The starting design was a 69-residue minibinder directed at a surface antigen domain-containing protein from Pigmentiphaga. All structures and binding outcomes described here came from computational prediction, not from measurement.

Target sequence: MKKLVLALGLAGCCTSAFAQPQSAPTREEATQALQNAMQREIQTMNDRQGFDGPAATGVAKSLQVRSLDNCQATGGQGVVCDVTTSADVRGSRREGVNRYEFYQQAGRWEARLPAS

Starting binder sequence: VSFFALKGGKGKLIFDFWQLLPAMRRLLEEAAEKSPEALKEARKIAEREFEEFFDEVEREEEEARRRRA

The predicted pose of the binder on its target:
Amino acid sequence: MKKLVLALGLAGCCTSAFAQPQSAPTREEATQALQNAMQREIQTMNDRQGFDGPAATGVAKSLQVRSLDNCQATGGQGVVCDVTTSADVRGSRREGVNRYEFYQQAGRWEARLPAS
Amino acid sequence: VSFFALKGGKGKLIFDFWQLLPAMRRLLEEAAEKSPEALKEARKIAEREFEEFFDEVEREEEEARRRRA
Repeated sequence: MKKLVLALGLAGCCTSAFAQPQSAPTREEATQALQNAMQREIQTMNDRQGFDGPAATGVAKSLQVRSLDNCQATGGQGVVCDVTTSADVRGSRREGVNRYEFYQQAGRWEARLPAS
Repeated sequence: VSFFALKGGKGKLIFDFWQLLPAMRRLLEEAAEKSPEALKEARKIAEREFEEFFDEVEREEEEARRRRA
């Protein structure tokens, strides 16, 4: 029964980032989360186990999320999605669909392989 | 046993890479807990697995290019 002068409400919807919890990351947030997760794995192997992987670093840095689909809440603060990614693998752009879990930590989206 | 013996579409290769990273990290961690000698062997194994992955990607790309060209 509101006034339906929602033109102002539409402007408010455009600022939906205000105080509204996100149930899933955006493509850009998912891209950053996945890149960071891969780079952490590579960095750990380099720093802790002396394994050098420049080709693996190239894959991690070139990764982009193209879409997130079928996102399902995990019951905690995370979500599992079907994620279409692309990455450069030795000069060839490759795409794949993978399941990833995304969760927020300290105001940032993080990524990991789903538990199951 | 190579992670990269599996054939598949384009998504399969990227999925295998995402599985490979933490598997090789765990392999190296377990070896490091045993001995420096075990870690040296584990590094050789990990290097071979990554090399085999990237070699397979190149073979698939060459074949795909020949079919499309």

The binder lay against the target with a loop and two helices. Its first helix placed Trp18 against target Leu34, Met38 and Tyr100, and paired Arg25 with target Glu41. Its second helix covered target Phe51 and Val89 and offered acidic side chains to target Arg90 and Arg94. Each variant was made from, and compared with, the best design so far, called the reference.

## Leu39 to Tyr

Leu39, in the binder's second helix, only grazed target Gln49 and was changed to Tyr. Benchmarked against the reference, the variant ranked lower for predicted binding. It could not be placed on the target with confidence; the larger ring may have been hard to accommodate.

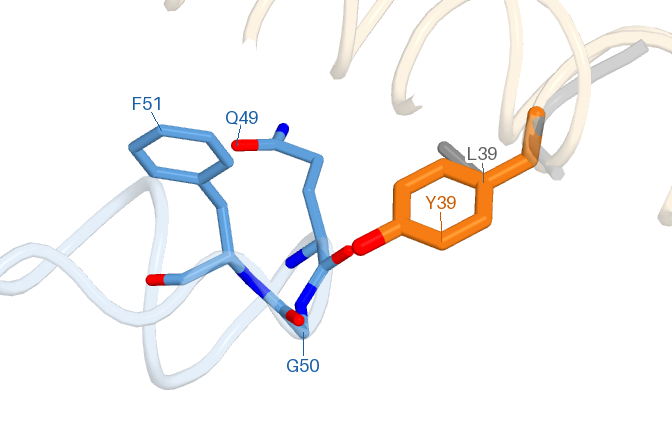
Leu39 to Tyr, overlaid on the earlier pose near target Gln49, Gly50 and Phe51, with the old side chain gray, the new one orange and target residues blue. Here and below, any dashes link polar atoms that lie close in one sampled model; some don't hold up in repeat predictions, and the text doesn't count them.

## Glu61 to Ser

Binder Glu61, which hydrogen-bonded to target Ser92 and formed a salt bridge with Arg94, became Ser. In silico, affinity was on par with the reference. Serine kept the hydrogen bond but lost the salt bridge, suggesting that this ion pair contributed little.

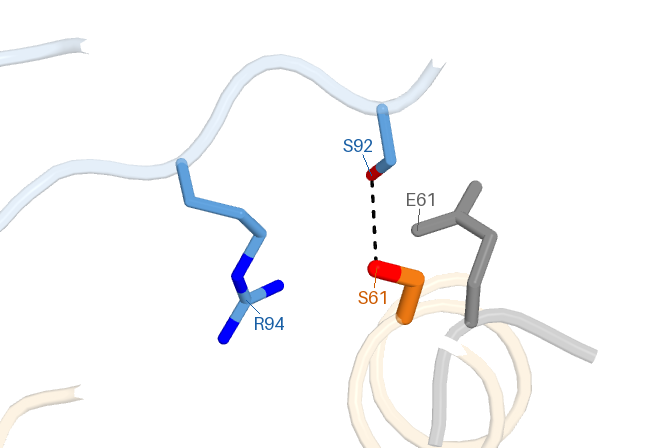
Glu61 to Ser, with target Ser92 and Arg94.

## Leu21 to Ser

Leu21, resting on target Met38 and Ile42 from the first helix, was replaced by Ser. The binder was predicted to bind much like the reference, which was retained. Serine merely brushed target Glu41 and Met45, and the pose shifted. New packing, including binder Phe17 on target Ile42, may have offset the losses.

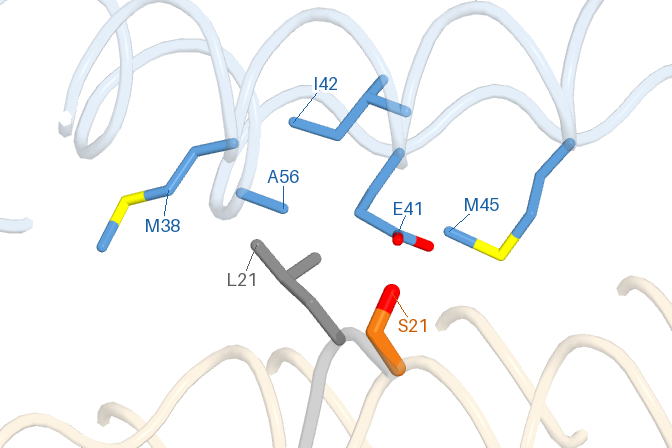
Leu21 to Ser, with target Met38, Glu41, Ile42 and Met45.

## Leu21 to Asn and Glu29 to Met

The same Leu21 became Asn, while Glu29, at the fringe of target Gln49, became Met. This variant ranked far below the reference for predicted binding, and no reliable pose emerged. An amide may suit the nonpolar patch poorly, but serine had been tolerated there, and the effects of the two edits could not be separated.

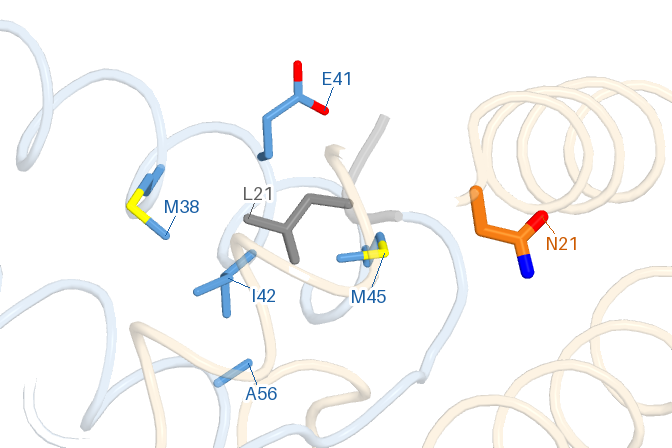
Leu21 to Asn, overlaid on the earlier pose near target Met38, Glu41 and Ile42.

## Ile14 to Lys

Ile14, in the binder's loop, lay against target Arg94 and Glu95 and was changed to Lys. Computed affinity improved, and the variant became the reference. Lysine made no lasting target contact, but binder Asp16 gained a hydrogen bond to target Tyr100, while Trp18 lost its own and reached target Ala111 and Arg112. The benefit probably came indirectly, through resettling of the loop.

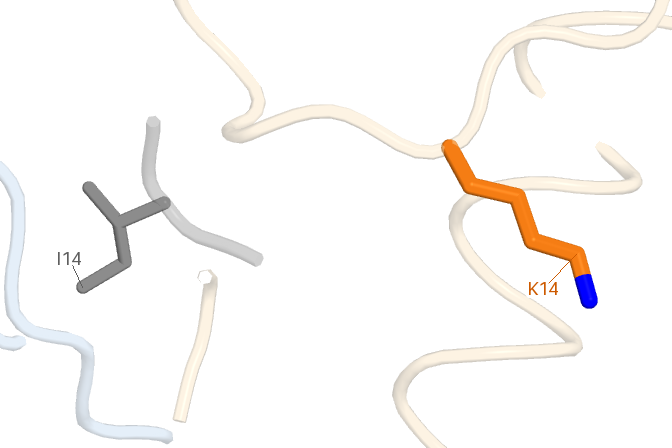
Ile14 to Lys, with the old binder overlaid on the new pose and no target residue near enough to draw.

## Ala46 to Arg

Ala46, in the second helix, sat against target Phe51 and was replaced by Arg. The result was a far weaker predicted binder, with no dependable pose. A long, charged side chain probably could not fit where a methyl group had met the aromatic ring.

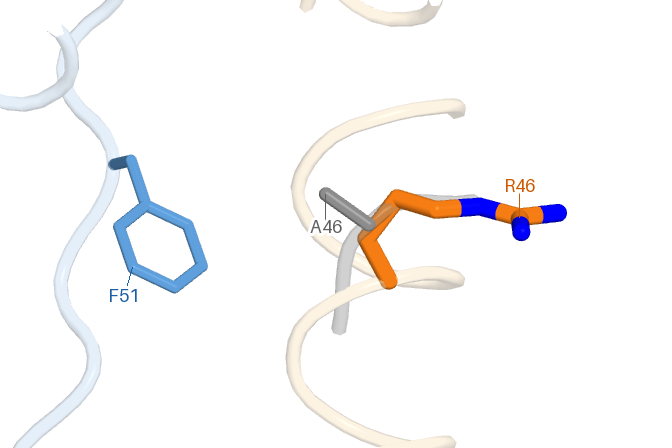
Ala46 to Arg, with target Phe51.

## Trp18 to Phe

Binder Trp18, then contacting target Leu34, Ala37, Met38, Tyr100, Ala111, Arg112 and Leu113, became Phe. The variant ranked above the reference for predicted binding and replaced it. Phenylalanine kept all these partners except Ala111, and binder Pro22 gained contact with target Glu41. The smaller, wholly nonpolar ring may have seated more easily in this largely hydrophobic pocket.

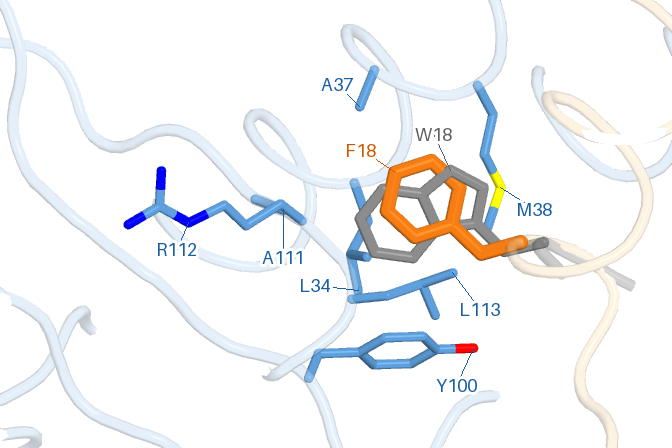
Trp18 to Phe, with target Leu34, Ala37, Met38, Tyr100 and Leu113.

## Arg25 to His, Glu47 to Met and Glu51 to Lys

Arg25, which formed a salt bridge with target Glu41 and lay along Thr44 and Met45, became His. Glu47, grazing target Phe51, became Met, and Glu51, paired with target Arg90, became Lys. Modelled affinity declined sharply, and the pose was uncertain. Losing the salt bridges and putting a positive charge near target Arg90 were plausible causes, although no edit was tested alone.

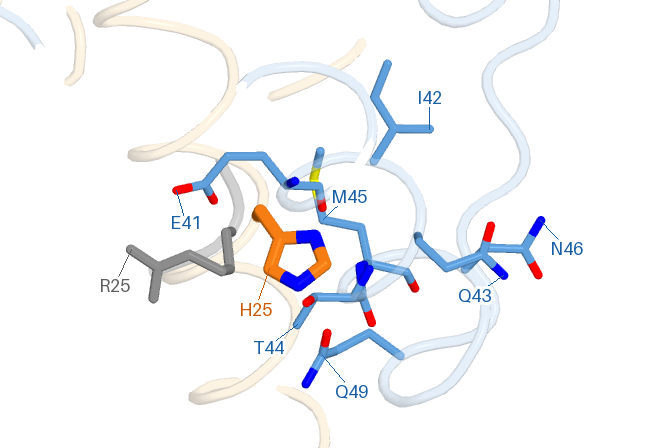
Arg25 to His, overlaid on the earlier pose near target Glu41, Thr44 and Met45.

## Glu56 to Ala

Glu56, a second-helix residue without a regular target partner, was changed to Ala. Predicted binding stayed about the same, so the reference stood. Alanine likewise made no stable contact, consistent with a position outside the interface.

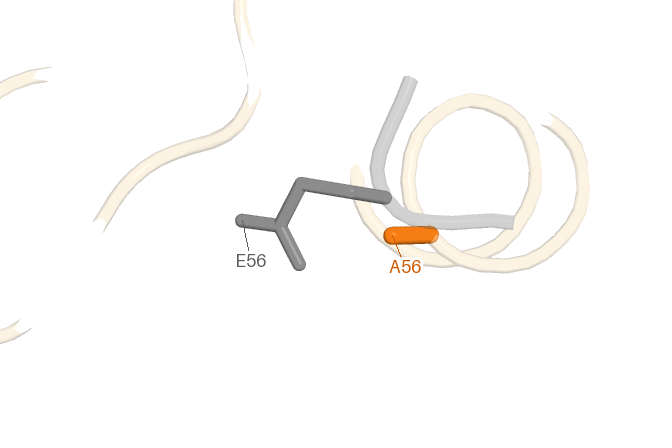
Glu56 to Ala, with no target residue near enough to draw.

## Gln19 to Leu and Leu20 to Phe

Gln19, which touched target Leu113, became Leu, and Leu20, which had no persistent target contact, became Phe. Against the reference, the variant ranked far lower for predicted binding. Leu19 still met target Leu113 and Phe20 found no partner, so the contacts did not explain the decline.

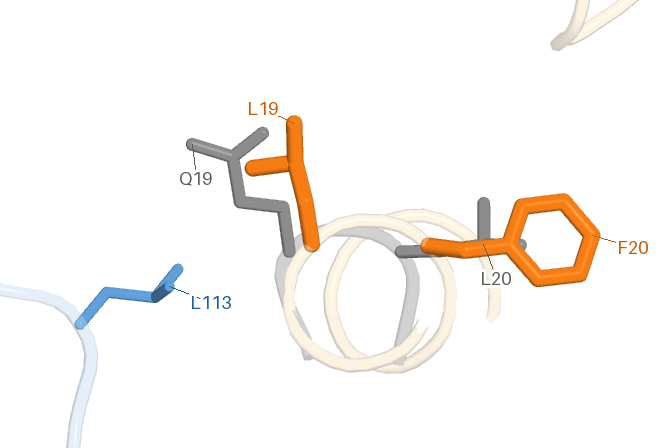
Gln19 to Leu and Leu20 to Phe, with target Leu113.

## Leu27 to Phe

Leu27, in the first helix and without a steady target contact, was replaced by Phe. In silico, affinity declined relative to the reference. The ring did not engage the target, although binder Met24 gained contact with target Met45. The added bulk may have disturbed the binder's own packing.

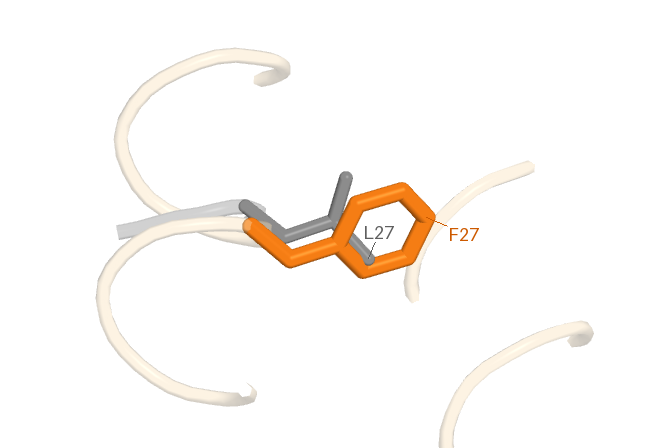
Leu27 to Phe, with no target residue near enough to draw.

## Phe15 to Val and Phe17 to Trp

Phe15, then making no consistent target contact, became Val, while Phe17, nestled against target Met38, Ala56 and Val59, became Trp. These edits gave a much weaker predicted binder that lacked a trustworthy pose. Tryptophan may have overfilled the site, though the loop edit could have contributed.

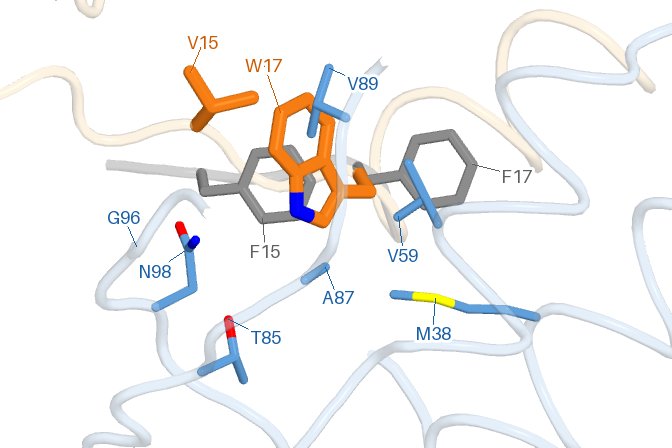
Phe15 to Val and Phe17 to Trp, with target Met38, Val59, Val89 and Asn98.

## Pro22 to Thr and Glu56 to Ala

Pro22, against target Glu41, became Thr, and the non-contacting Glu56 again became Ala. The variant ranked higher for predicted binding and was carried forward with both edits. Thr22 met target Leu113, Ala56 still had no partner, and binder Arg25 gained a backbone hydrogen bond with target Gln49. Because Ala56 alone had been neutral, Thr22 was the likelier source of the gain, perhaps because removing proline relaxed the first helix.

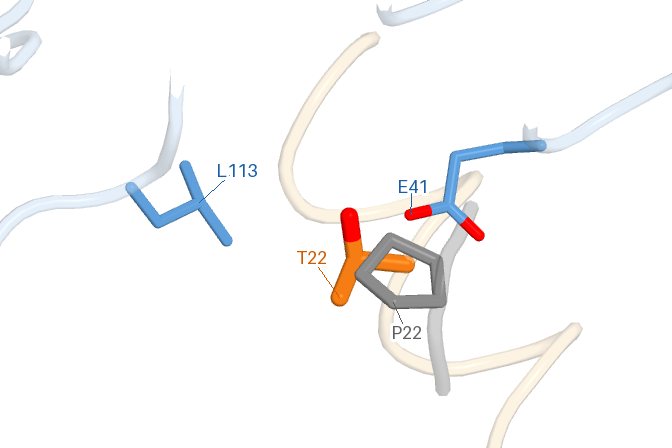
Pro22 to Thr, with target Glu41 and Leu113.

## Phe15 to Ala

Binder Phe15, which now lay on target Arg94 and made a backbone hydrogen bond with Asn98, was changed to Ala. Computed affinity matched the reference, which was kept. Alanine held no steady contact, but binder Phe17 regained target Met38 and Glu61 regained packing on target Arg94. The ring therefore seemed dispensable.

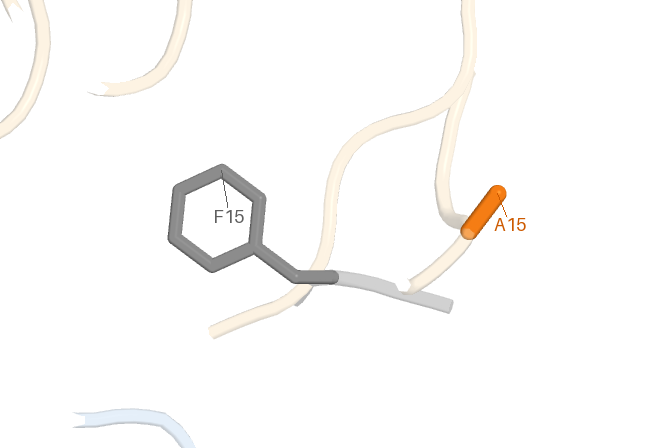
Phe15 to Ala, with the old binder overlaid on the new pose and no target residue near enough to draw.

## Gln19 to Phe

Gln19, still touching target Leu113, was replaced by Phe. The binder was expected to bind about as well as the reference and was not carried forward. Phe19 kept the same partner, suggesting that extra hydrophobic surface here offered little.

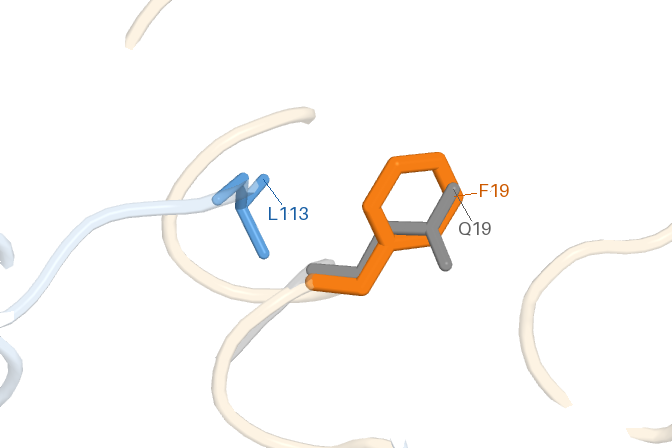
Gln19 to Phe, with target Leu113.

## Phe18 to Trp and Met24 to Phe

Phe18, in the pocket around target Met38 and Tyr100, reverted to Trp, and Met24, lightly touching target Met45, became Phe. The variant ranked far below the reference for predicted binding. Trp18 added contact with target Ala111 and a hydrogen bond to Glu41, Phe24 still only skimmed Met45, and binder Leu21 lost target Met38. The larger rings may have unsettled the helix; this agreed with the earlier preference for Phe18, but Phe24 could have shared the responsibility.

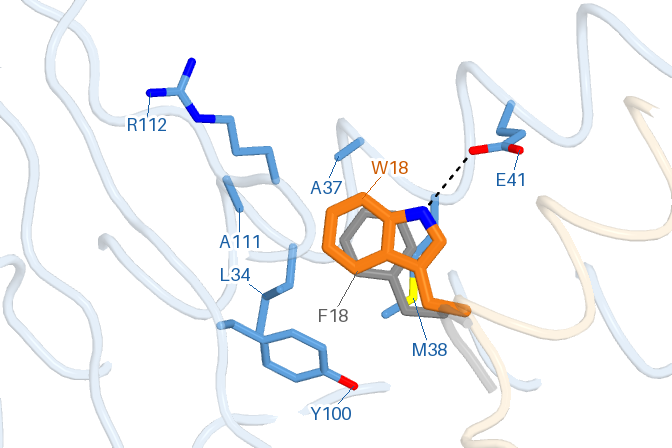
Phe18 to Trp, with target Leu34, Met38, Glu41, Tyr100 and Ala111.

## Ile45 to Glu, Phe50 to Leu and Glu60 to Ala

In the second helix, Ile45, without a stable target contact, became Glu; Phe50, against target Phe51, became Leu; and Glu60, grazing target Arg94, became Ala. Modelled affinity improved, making this variant the reference. Leu50 rested on target Ala56, while Glu45 and Ala60 made no lasting contact. Binder Met24 now packed against target Met45 and Phe51. The smaller leucine may have allowed this rearrangement, but no single edit could be credited.

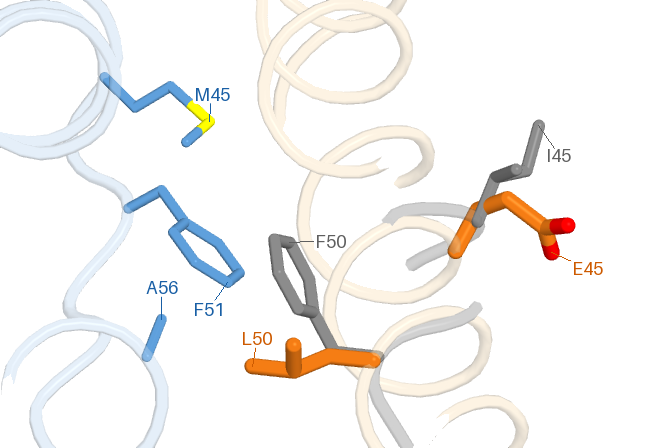
Phe50 to Leu and Ile45 to Glu, with target Met45, Phe51 and Ala56.

## The resulting design and the target's preferences

The best design overall carried Ile14 to Lys, Trp18 to Phe, Pro22 to Thr, Ile45 to Glu, Phe50 to Leu, Glu56 to Ala and Glu60 to Ala. It ranked far above the starting design for predicted binding, with a confidently modelled interface.

Final binder sequence: VSFFALKGGKGKLKFDFFQLLTAMRRLLEEAAEKSPEALKEARKEAERELEEFFDAVERAEEEARRRRA

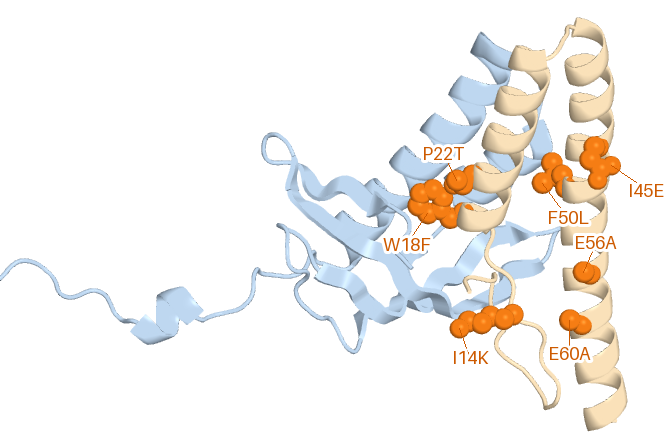
The final complex, with the target pale blue, the binder pale orange and side chains differing from the start shown as orange spheres.

The predictions favored a hydrophobic interface built from side chains of moderate size. Binder position 18 preferred Phe to Trp in the pocket around target Leu34, Met38 and Tyr100, while binder Phe17 and Phe54 covered target Val59 and its surroundings. Binder Met24, Leu28 and the small Ala46 gathered around target Phe51, with Leu50 nearby. Polar contacts bordered these patches: binder Arg25 paired with target Glu41, Asp16 with target Tyr100, and Glu51, Asp55 and Glu58 with target Arg90. The models also favored Lys at binder position 14 and, less certainly, Thr at 22, whereas positions 15, 19, 21, 56 and 61 each tolerated a substitution.

The predictions argued against added bulk at binder positions 27, 39 and 46. More tentatively, since the evidence came from combined edits, they also argued against larger rings at 17, 20 and 24, and against removing the charges that complemented target Glu41 and Arg90.